# Designing a minibinder for a Flavobacterium YceI-like protein

The target is a lipid/polyisoprenoid-binding YceI-like domain-containing protein from Flavobacterium.

Target sequence: MRKIIIMPMLLASFIVFSQEKIVTKSAAITLEASVPSFQPVAGTNSNVTFVLNPATGEVASLALMKGFQFEMALMEEHFNENYMETDKYPKAVFRGQIEGFDIKSLTEDYKDYIIKGKLELHGKSKDIKAAAKITKTGPRITIISDFAVNASDFSIPIPSLIKYKLDDKVKVQIIAVLK

Starting binder sequence: SDDGGGTPEENEKTFKKLMKKLLELLFALLAAYFGLKNKKKFEKYIKIAKDLYKDTKSKINKEAKNKKIKKSQFEILNDLLESLEKIIEKLEAQ

Backbone model:
């Protein structure tokens, strides 16, 4: 009986160590940029990796920048070639912490959180603070986060010689459904 | 009414389509601007911009003549088109 208990405990320890985090590879990021006098320009990537450690509230996310799709092909080309330089900087990476996270405090109603961490984008790394809403229905955890980034903080060029300039503040929404 | 020939929903759809073409023209001009120090890149995107300008101007005028957009919508589109034409001229003067 003691030997049987030891063997399951060793397997459980190995599984817990390797399986503690909850992962999705289908999180969605939507970027929205404003141009004065025009409708907003939006790009969406629905193949984003998002990881939550439910014991600690640590989060990580990875987006392949070429996975962003825009309604206008020329904007998508611009995004990749001139703004983000996605051949040179293929990934956006976020690592952070949900402040005050306790999985036992989650309900079917959204609860407000702040996520703090470091965003690596376009060869730069910056600390960011993002509002999040988190809910749990059975095993399913849904995280919705809305925040903004300034393109200038990441050395993303916004030309100043053209009358119509992209707004430096880019709105970002992340939706992650973790099961 | 301002004598639009389509329904309000159809006129708004046409207006948004034409606004999207003007936004595409703006991005072509931004691409040409990024290519100012690269002759092949500049020539590629300034040509795309000039072709978009001609096509978009023609479509704006056609949709206005066919009353597929309202007078107020035409004025917005035409003002933007003229502003973007001035940017073409400025970039070519470089």
């Amino acid at each position: 009986m003691r030997k049987i208990i030891i063997m399951p405990m060793l397997l459980a320890s190995f599984i817990v160590f390797s399986q503690e985090k909850i992962v999705t590879k289908s999180a969605a990021i939507t970027l929205e940029a404003s141009v004065p006098s025009f409708q907003p320009v939006a790009g969406t990537n629905s193949n984003v990796t998002f990881v939550l450690n439910p014991a600690t509230g640590e989060v990580a996310s990875l987006a392949l920048m070429k996975g962003f799709q825009f309604e206008m092909a020329l904007m998508e080309e611009h995004f990749n070639e001139n703004y983000m330089e996605t051949d040179k900087y293929p990934k956006a990476v976020f690592r952070g912490q949900i402040e005050g996270f306790d999985i036992k405090s989650l309900t079917e109603d959204y609860k407000d959180y702040i996520i703090k961490g470091k965003l690596e984008l376009h060869g730069k790394s910056k600390d960011i603070k993002a509002a999040a809403k988190i809910t749990k229905t059975g095993p399913r955890i849904t995280i919705i986060s809305d925040f903004a980034v300034n393109a200038s903080d990441f050395s993303i060029p916004i030309p100043s010689l053209i009358k119509y300039k992209l707004d430096d503040k880019v709105k970002v929404q992340i939706i992650a459904v973790l099961k | 009414s301002d004598d639009g020939g389509g329904t309000p929903e159809e006129n708004e759809k046409t207006f948004k389509k034409l606004m999207k073409k003007l936004l595409e023209l703006l991005f072509a001009l931004l691409a040409a601007y990024f290519g100012l120090k690269n002759k092949k890149k500049f020539e590629k995107y300034i040509k795309i911009a000039k072709d978009l300008y001609k096509d978009t101007k023609s479509k704006i005028n056609k949709e206005a003549k066919n009353k597929k957009i309202k007078k107020s919508q035409f004025e917005i589109l035409n003002d933007l088109l003229e502003s973007l034409e001035k940017i073409i001229e400025k970039l070519e003067a470089q």

Every structure here, and every verdict on whether binding rises, falls or holds, is computed rather than measured.

## Y to F at position 33, F to Y at position 42, A to V at position 64

Is this variant a gain or a loss for binding, in your view?

Result: Seemingly neither; the prediction is a wash, so the starting binder remains the parent sequence. Binder Y33 lies against target P159, L161 and I162, and F33 keeps the first two contacts, suggesting that the hydroxyl is dispensable. Positions 42 and 64 make no lasting contact with the target.

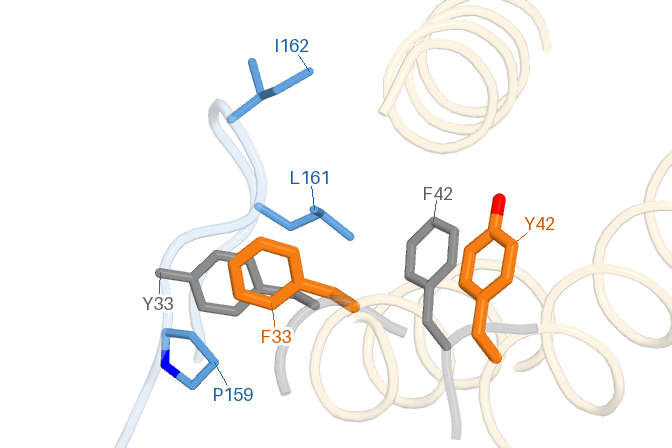
Y to F at position 33 and F to Y at position 42, with old side chains gray, new ones orange, and target P159, L161 and I162 blue. Throughout, dashed lines are the polar contacts of just the one model drawn; only those that persist from model to model count as bonds in the text.

## Y to F at position 33, A to S at position 93

Which label would you choose: beneficial, detrimental or neutral?

Result: Neutral, as computed, and the parent sequence stays. Binder F33 again rests on target P159 and L161, while position 93 stays out of the interface. Either aromatic ring appears to serve against this target loop.

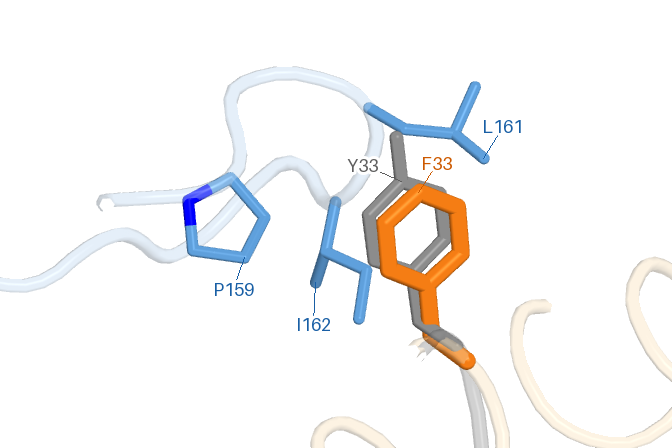
Y to F at position 33, with target P159, L161 and I162.

## E to F at position 24, A to S at position 31

Would these substitutions be worth keeping?

Result: No, predicted binding declines. Binder position 24 moves from target L74 to M72. Binder A31 only grazes target H78 and N82, whereas S31 hydrogen-bonds to H78. However, binder L30 leaves H78, and binder K41 loses its hydrogen bond to N82. The new bond may not repay those losses, though neither substitution is tested alone.

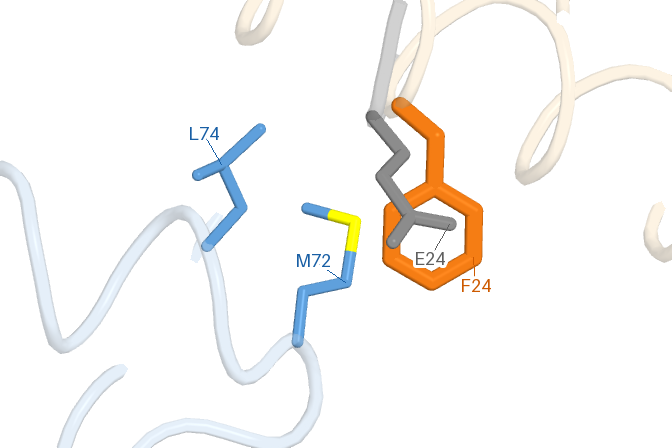
E to F at position 24, with target M72 and L74.

## E to D at position 24, F to N at position 34, S to E at position 83

Is this a better binder, a worse binder or an equivalent one?

Result: A worse binder, by prediction. Binder F34 spans target H78, N82, Y83, P157 and P159, but the small, polar N34 reaches only P159. That lost packing plausibly outweighs a new salt bridge from binder E83 to target K163. Binder position 24 also trades target L74 for M72, which may contribute.

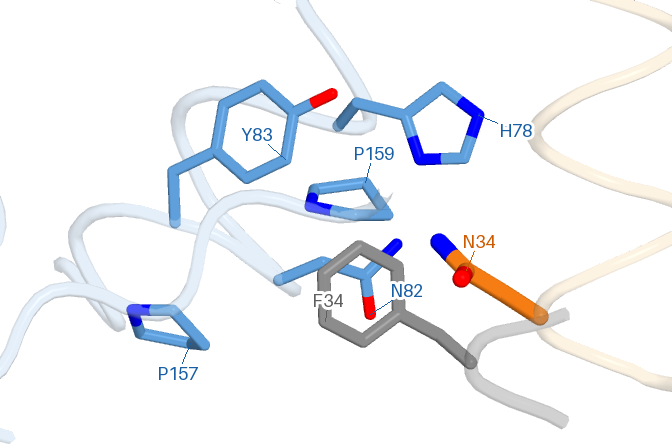
F to N at position 34, with target H78, N82, Y83, P157 and P159.

## Y to M at position 33, F to L at position 34, Y to R at position 45

Does this variant give the target a stronger partner than the parent sequence?

Result: No, it is modelled as a weaker one. Binder L34 keeps most of the ring's neighbours but misses target H78, and binder M33 touches target S160 in place of I162. Binder R45 forms a salt bridge with target E81 and a hydrogen bond to N82, but gives up tyrosine's contacts with L74 and E77. Reduced packing along the target helix may be the cost.

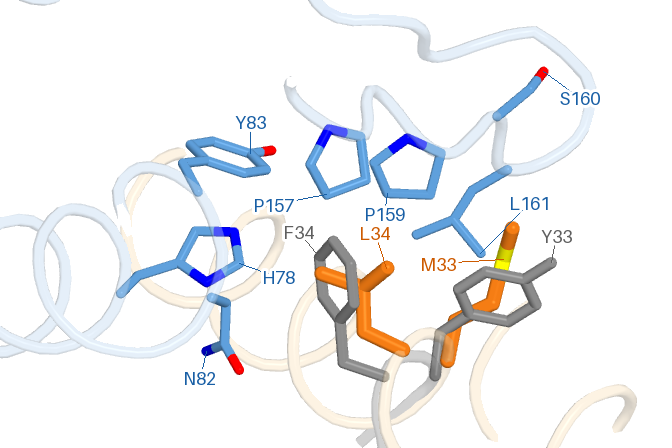
F to L at position 34 and Y to M at position 33, with target residues including H78, Y83, P159 and L161.

## L to W at position 22, F to H at position 34

Should we expect this pair to leave binding intact, or change it?

Result: Change it, much for the worse in the prediction. In the parent sequence, L22 touches target F38, and F34 sits between the target helix and the loop around P159. The variant cannot be placed reliably, so contacts offer no explanation. Tryptophan's bulk and histidine's polarity are both possible causes.

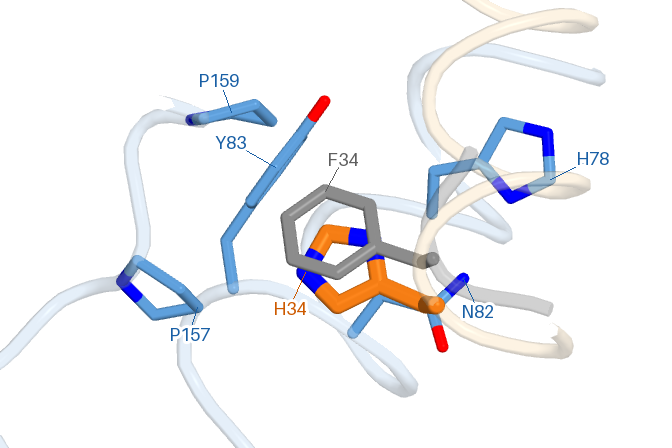
F to H at position 34, with target H78, N82, Y83, P157 and P159.

## A to L at position 31, Y to K at position 33

Would you call this variant a gain or a loss?

Result: A large predicted gain, and it becomes the parent sequence. Where alanine scarcely reaches the target, binder L31 nestles against L74, E77 and H78, probably filling spare room along that helix. Binder K33 hydrogen-bonds to the backbone of target S160 and keeps contact with L161. Binder L26 and L30 also meet L161, and binder K41 gains a salt bridge with target E81. The substitutions arrive together, so neither can claim the credit alone.

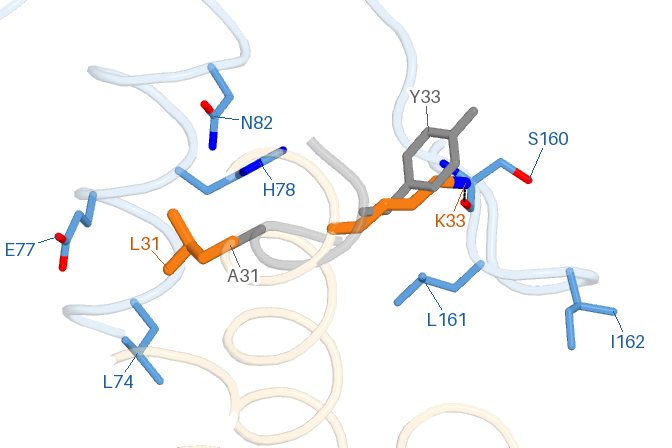
A to L at position 31 and Y to K at position 33, with target residues including L74, E77, H78, S160 and L161.

## K to E at position 21, L to A at position 30

Is this pair beneficial, detrimental or neutral?

Result: Strongly detrimental, as modelled. Binder L30 leans on target P159 and L161, whereas A30 touches only H78. Binder L31 also loses target E77, and the salt bridge to target E81 disappears. Position 21 has no stable target contact, making the shortened side chain the likelier cause, although the charge reversal could act indirectly.

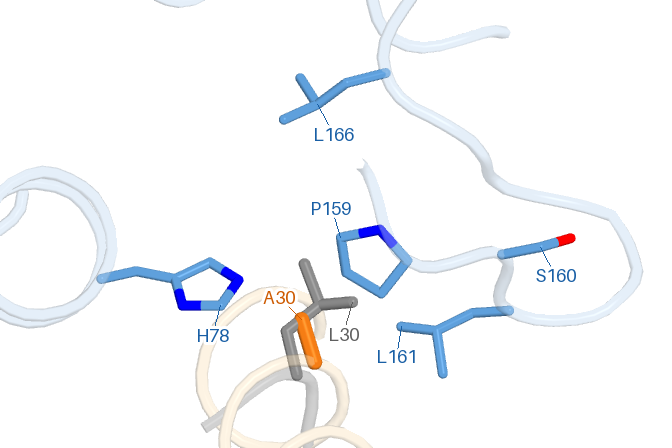
L to A at position 30, with target residues including H78, P159 and L161.

## L to I at position 23, L to Y at position 31

If we adopted these substitutions, would they be worth keeping?

Result: No, predicted binding falls sharply. In the parent sequence, L23 fits against target F38, V41 and M72, and L31 against the target helix. No dependable complex emerges for the variant, so the cause is uncertain. Tyrosine may be too large, or isoleucine's branch near the backbone may fit poorly.

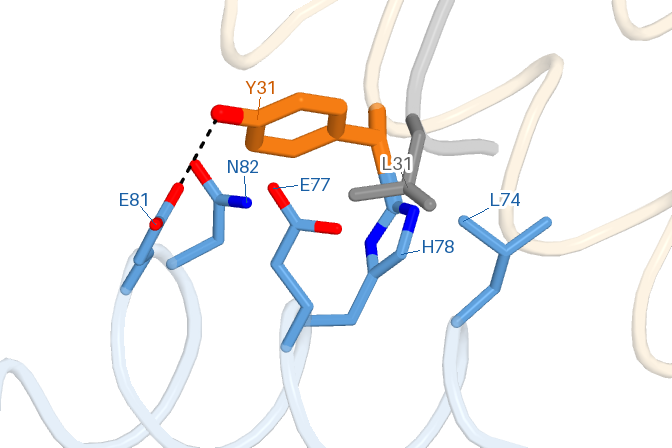
L to Y at position 31, with target L74, E77, H78, E81 and N82.

## L to S at position 22, Y to Q at position 45, I to L at position 87

How would you rate this binder: better, worse or equivalent?

Result: Far worse, by prediction. All three positions touch the target in the parent sequence: L22 at target F38, Y45 at target E77, and I87 at target L161, I162 and Y164. Serine and glutamine offer less nonpolar surface, which could matter, but the variant's placement is too uncertain to show what fails.

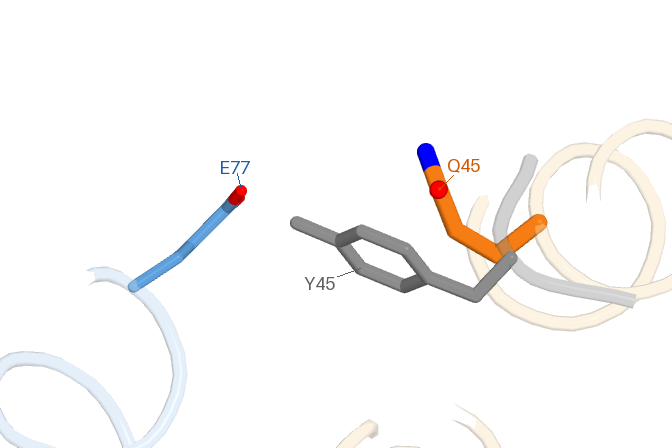
Y to Q at position 45, with target E77 and the variant overlaid on the pose of the parent sequence.

## L to A at position 30, S to A at position 83

Does the target get a stronger partner here?

Result: No, a weaker one is predicted. Binder A30 again exchanges target P159 and L161 for H78. Binder A83 still touches target Y164 but has no hydroxyl to hydrogen-bond with it. The decline is smaller than with the earlier A30 variant, so the accompanying substitutions seem to matter too.

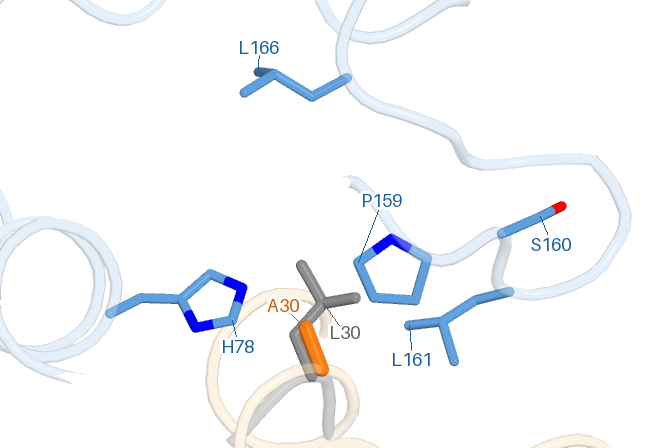
L to A at position 30, with target H78, P159, S160, L161 and L166.

## L to H at position 30, L to A at position 80

Do you expect binding to stay intact, or to change?

Result: It is computed to change, greatly for the worse. Binder H30 touches target H78 and L161 and hydrogen-bonds to Y83, but loses P159. Binder L80 bridges target F38 and Y164, whereas A80 merely brushes Y164, and the hydrogen bond from binder S83 to Y164 goes too. Nonpolar packing probably suffers at both sites.

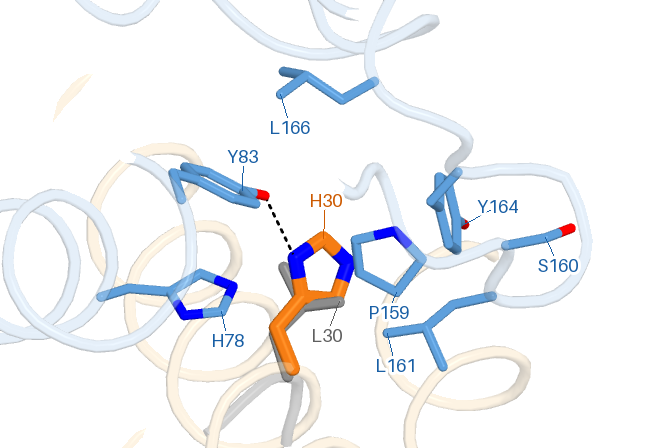
L to H at position 30, with target residues including H78, Y83, P159 and L161.

## M to K at position 19, L to V at position 22, L to M at position 30

What is your guess, a gain or a loss?

Result: Seemingly a loss, and a large one in the prediction. The direct contacts explain little: binder K19 and V22 still touch target F38, K19 adds a hydrogen bond to the backbone of target S37, and binder M30 retains target P159 and L161. Nearby, binder L26, F27 and L31 lose target L161, H78 and E77 respectively, hinting that the helix sits less snugly.

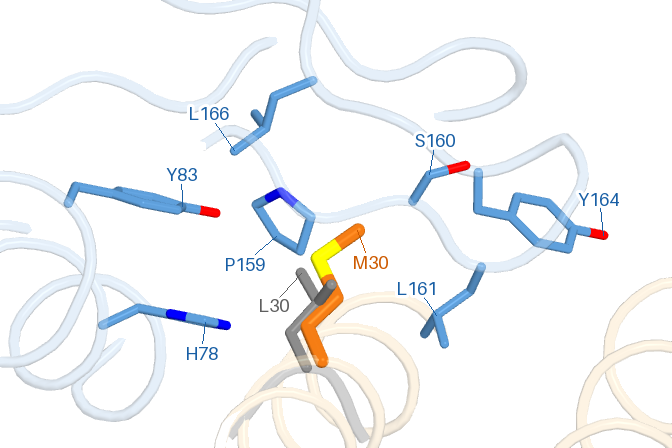
L to M at position 30, with target residues including H78, P159 and L161.

## K to E at position 21, L to T at position 30, D to K at position 51

Which label fits this variant: beneficial, detrimental or neutral?

Result: Detrimental, by a wide computed margin. Binder T30 meets target H78 instead of P159 and L161, while binder F27 loses H78 and binder L31 loses target E77. Threonine is shorter, more polar and less suited to a helix than leucine, which may explain the decline. Positions 21 and 51 lie outside the interface, though indirect effects remain possible.

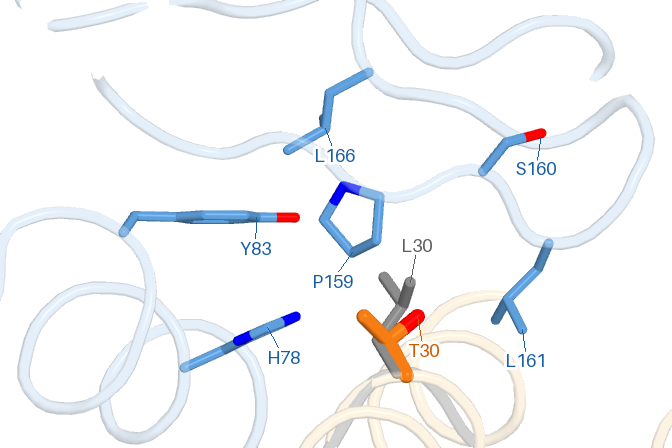
L to T at position 30, with target residues including H78, P159 and L161.

## L to F at position 22, K to E at position 33, F to L at position 74

Would you keep these substitutions for the sake of binding?

Result: Yes, predicted binding improves, and all three are kept. Binder E33 lies along target P159, L161 and I162, hydrogen-bonding to the backbone of S160, L161 and I162 and to the S160 side chain. A carboxylate can accept bonds from several backbone NH groups, which probably suits this loop. Binder F22 maintains contact with target F38, now ring against ring, while binder L74 has no persistent target contact. Their separate contributions are unknown.

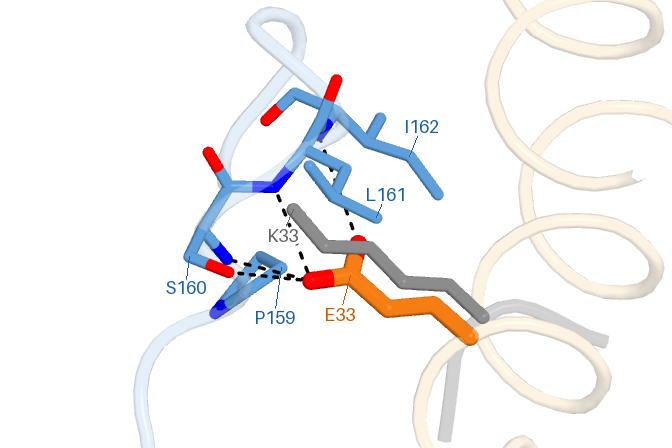
K to E at position 33, with target P159, S160, L161 and I162.

## What does this target want from a binder?

That last variant is the best overall, predicted to bind far better than the start. It carries L to F at position 22, A to L at position 31, Y to E at position 33 (by way of K) and F to L at position 74.

Final binder sequence: SDDGGGTPEENEKTFKKLMKKFLELLFALLLAEFGLKNKKKFEKYIKIAKDLYKDTKSKINKEAKNKKIKKSQLEILNDLLESLEKIIEKLEAQ

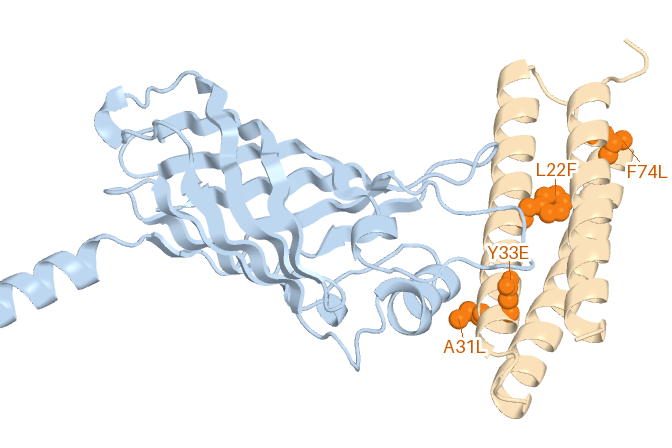
The whole final complex, with the target pale blue, the binder pale orange and side chains that differ from the start as orange spheres.

The predictions favor a broad nonpolar face on the binder's first helix. In the confidently modelled final interface, binder M19, F22 and L23 gather around target F38, while binder F27 and L31 cover the target helix near L74 and H78. Binder L30 and F34 link target H78 to P159. From the third helix, binder L80, L84 and I87 press on target Y164.

Around that face, they favor polar groups with specific partners: binder E33 for the target backbone from S160 to I162, binder K41 for target E81, binder Y45 for target E77, and binder S83 for target Y164. Position 33 accepts varied chemistry, with glutamate in the best combination.

They disfavor replacing binder L30 with A, H, M or T, replacing F34 with N, L or H, and giving up Y45. Variants with S or Y at position 31, W, S or V at position 22, or A at position 80 also fare worse. Each of these comes with other substitutions, so the repeated patterns at positions 30 and 34 are the firmest warnings. Overall, the predictions favor adding hydrogen bonds and salt bridges only where the nonpolar packing is preserved.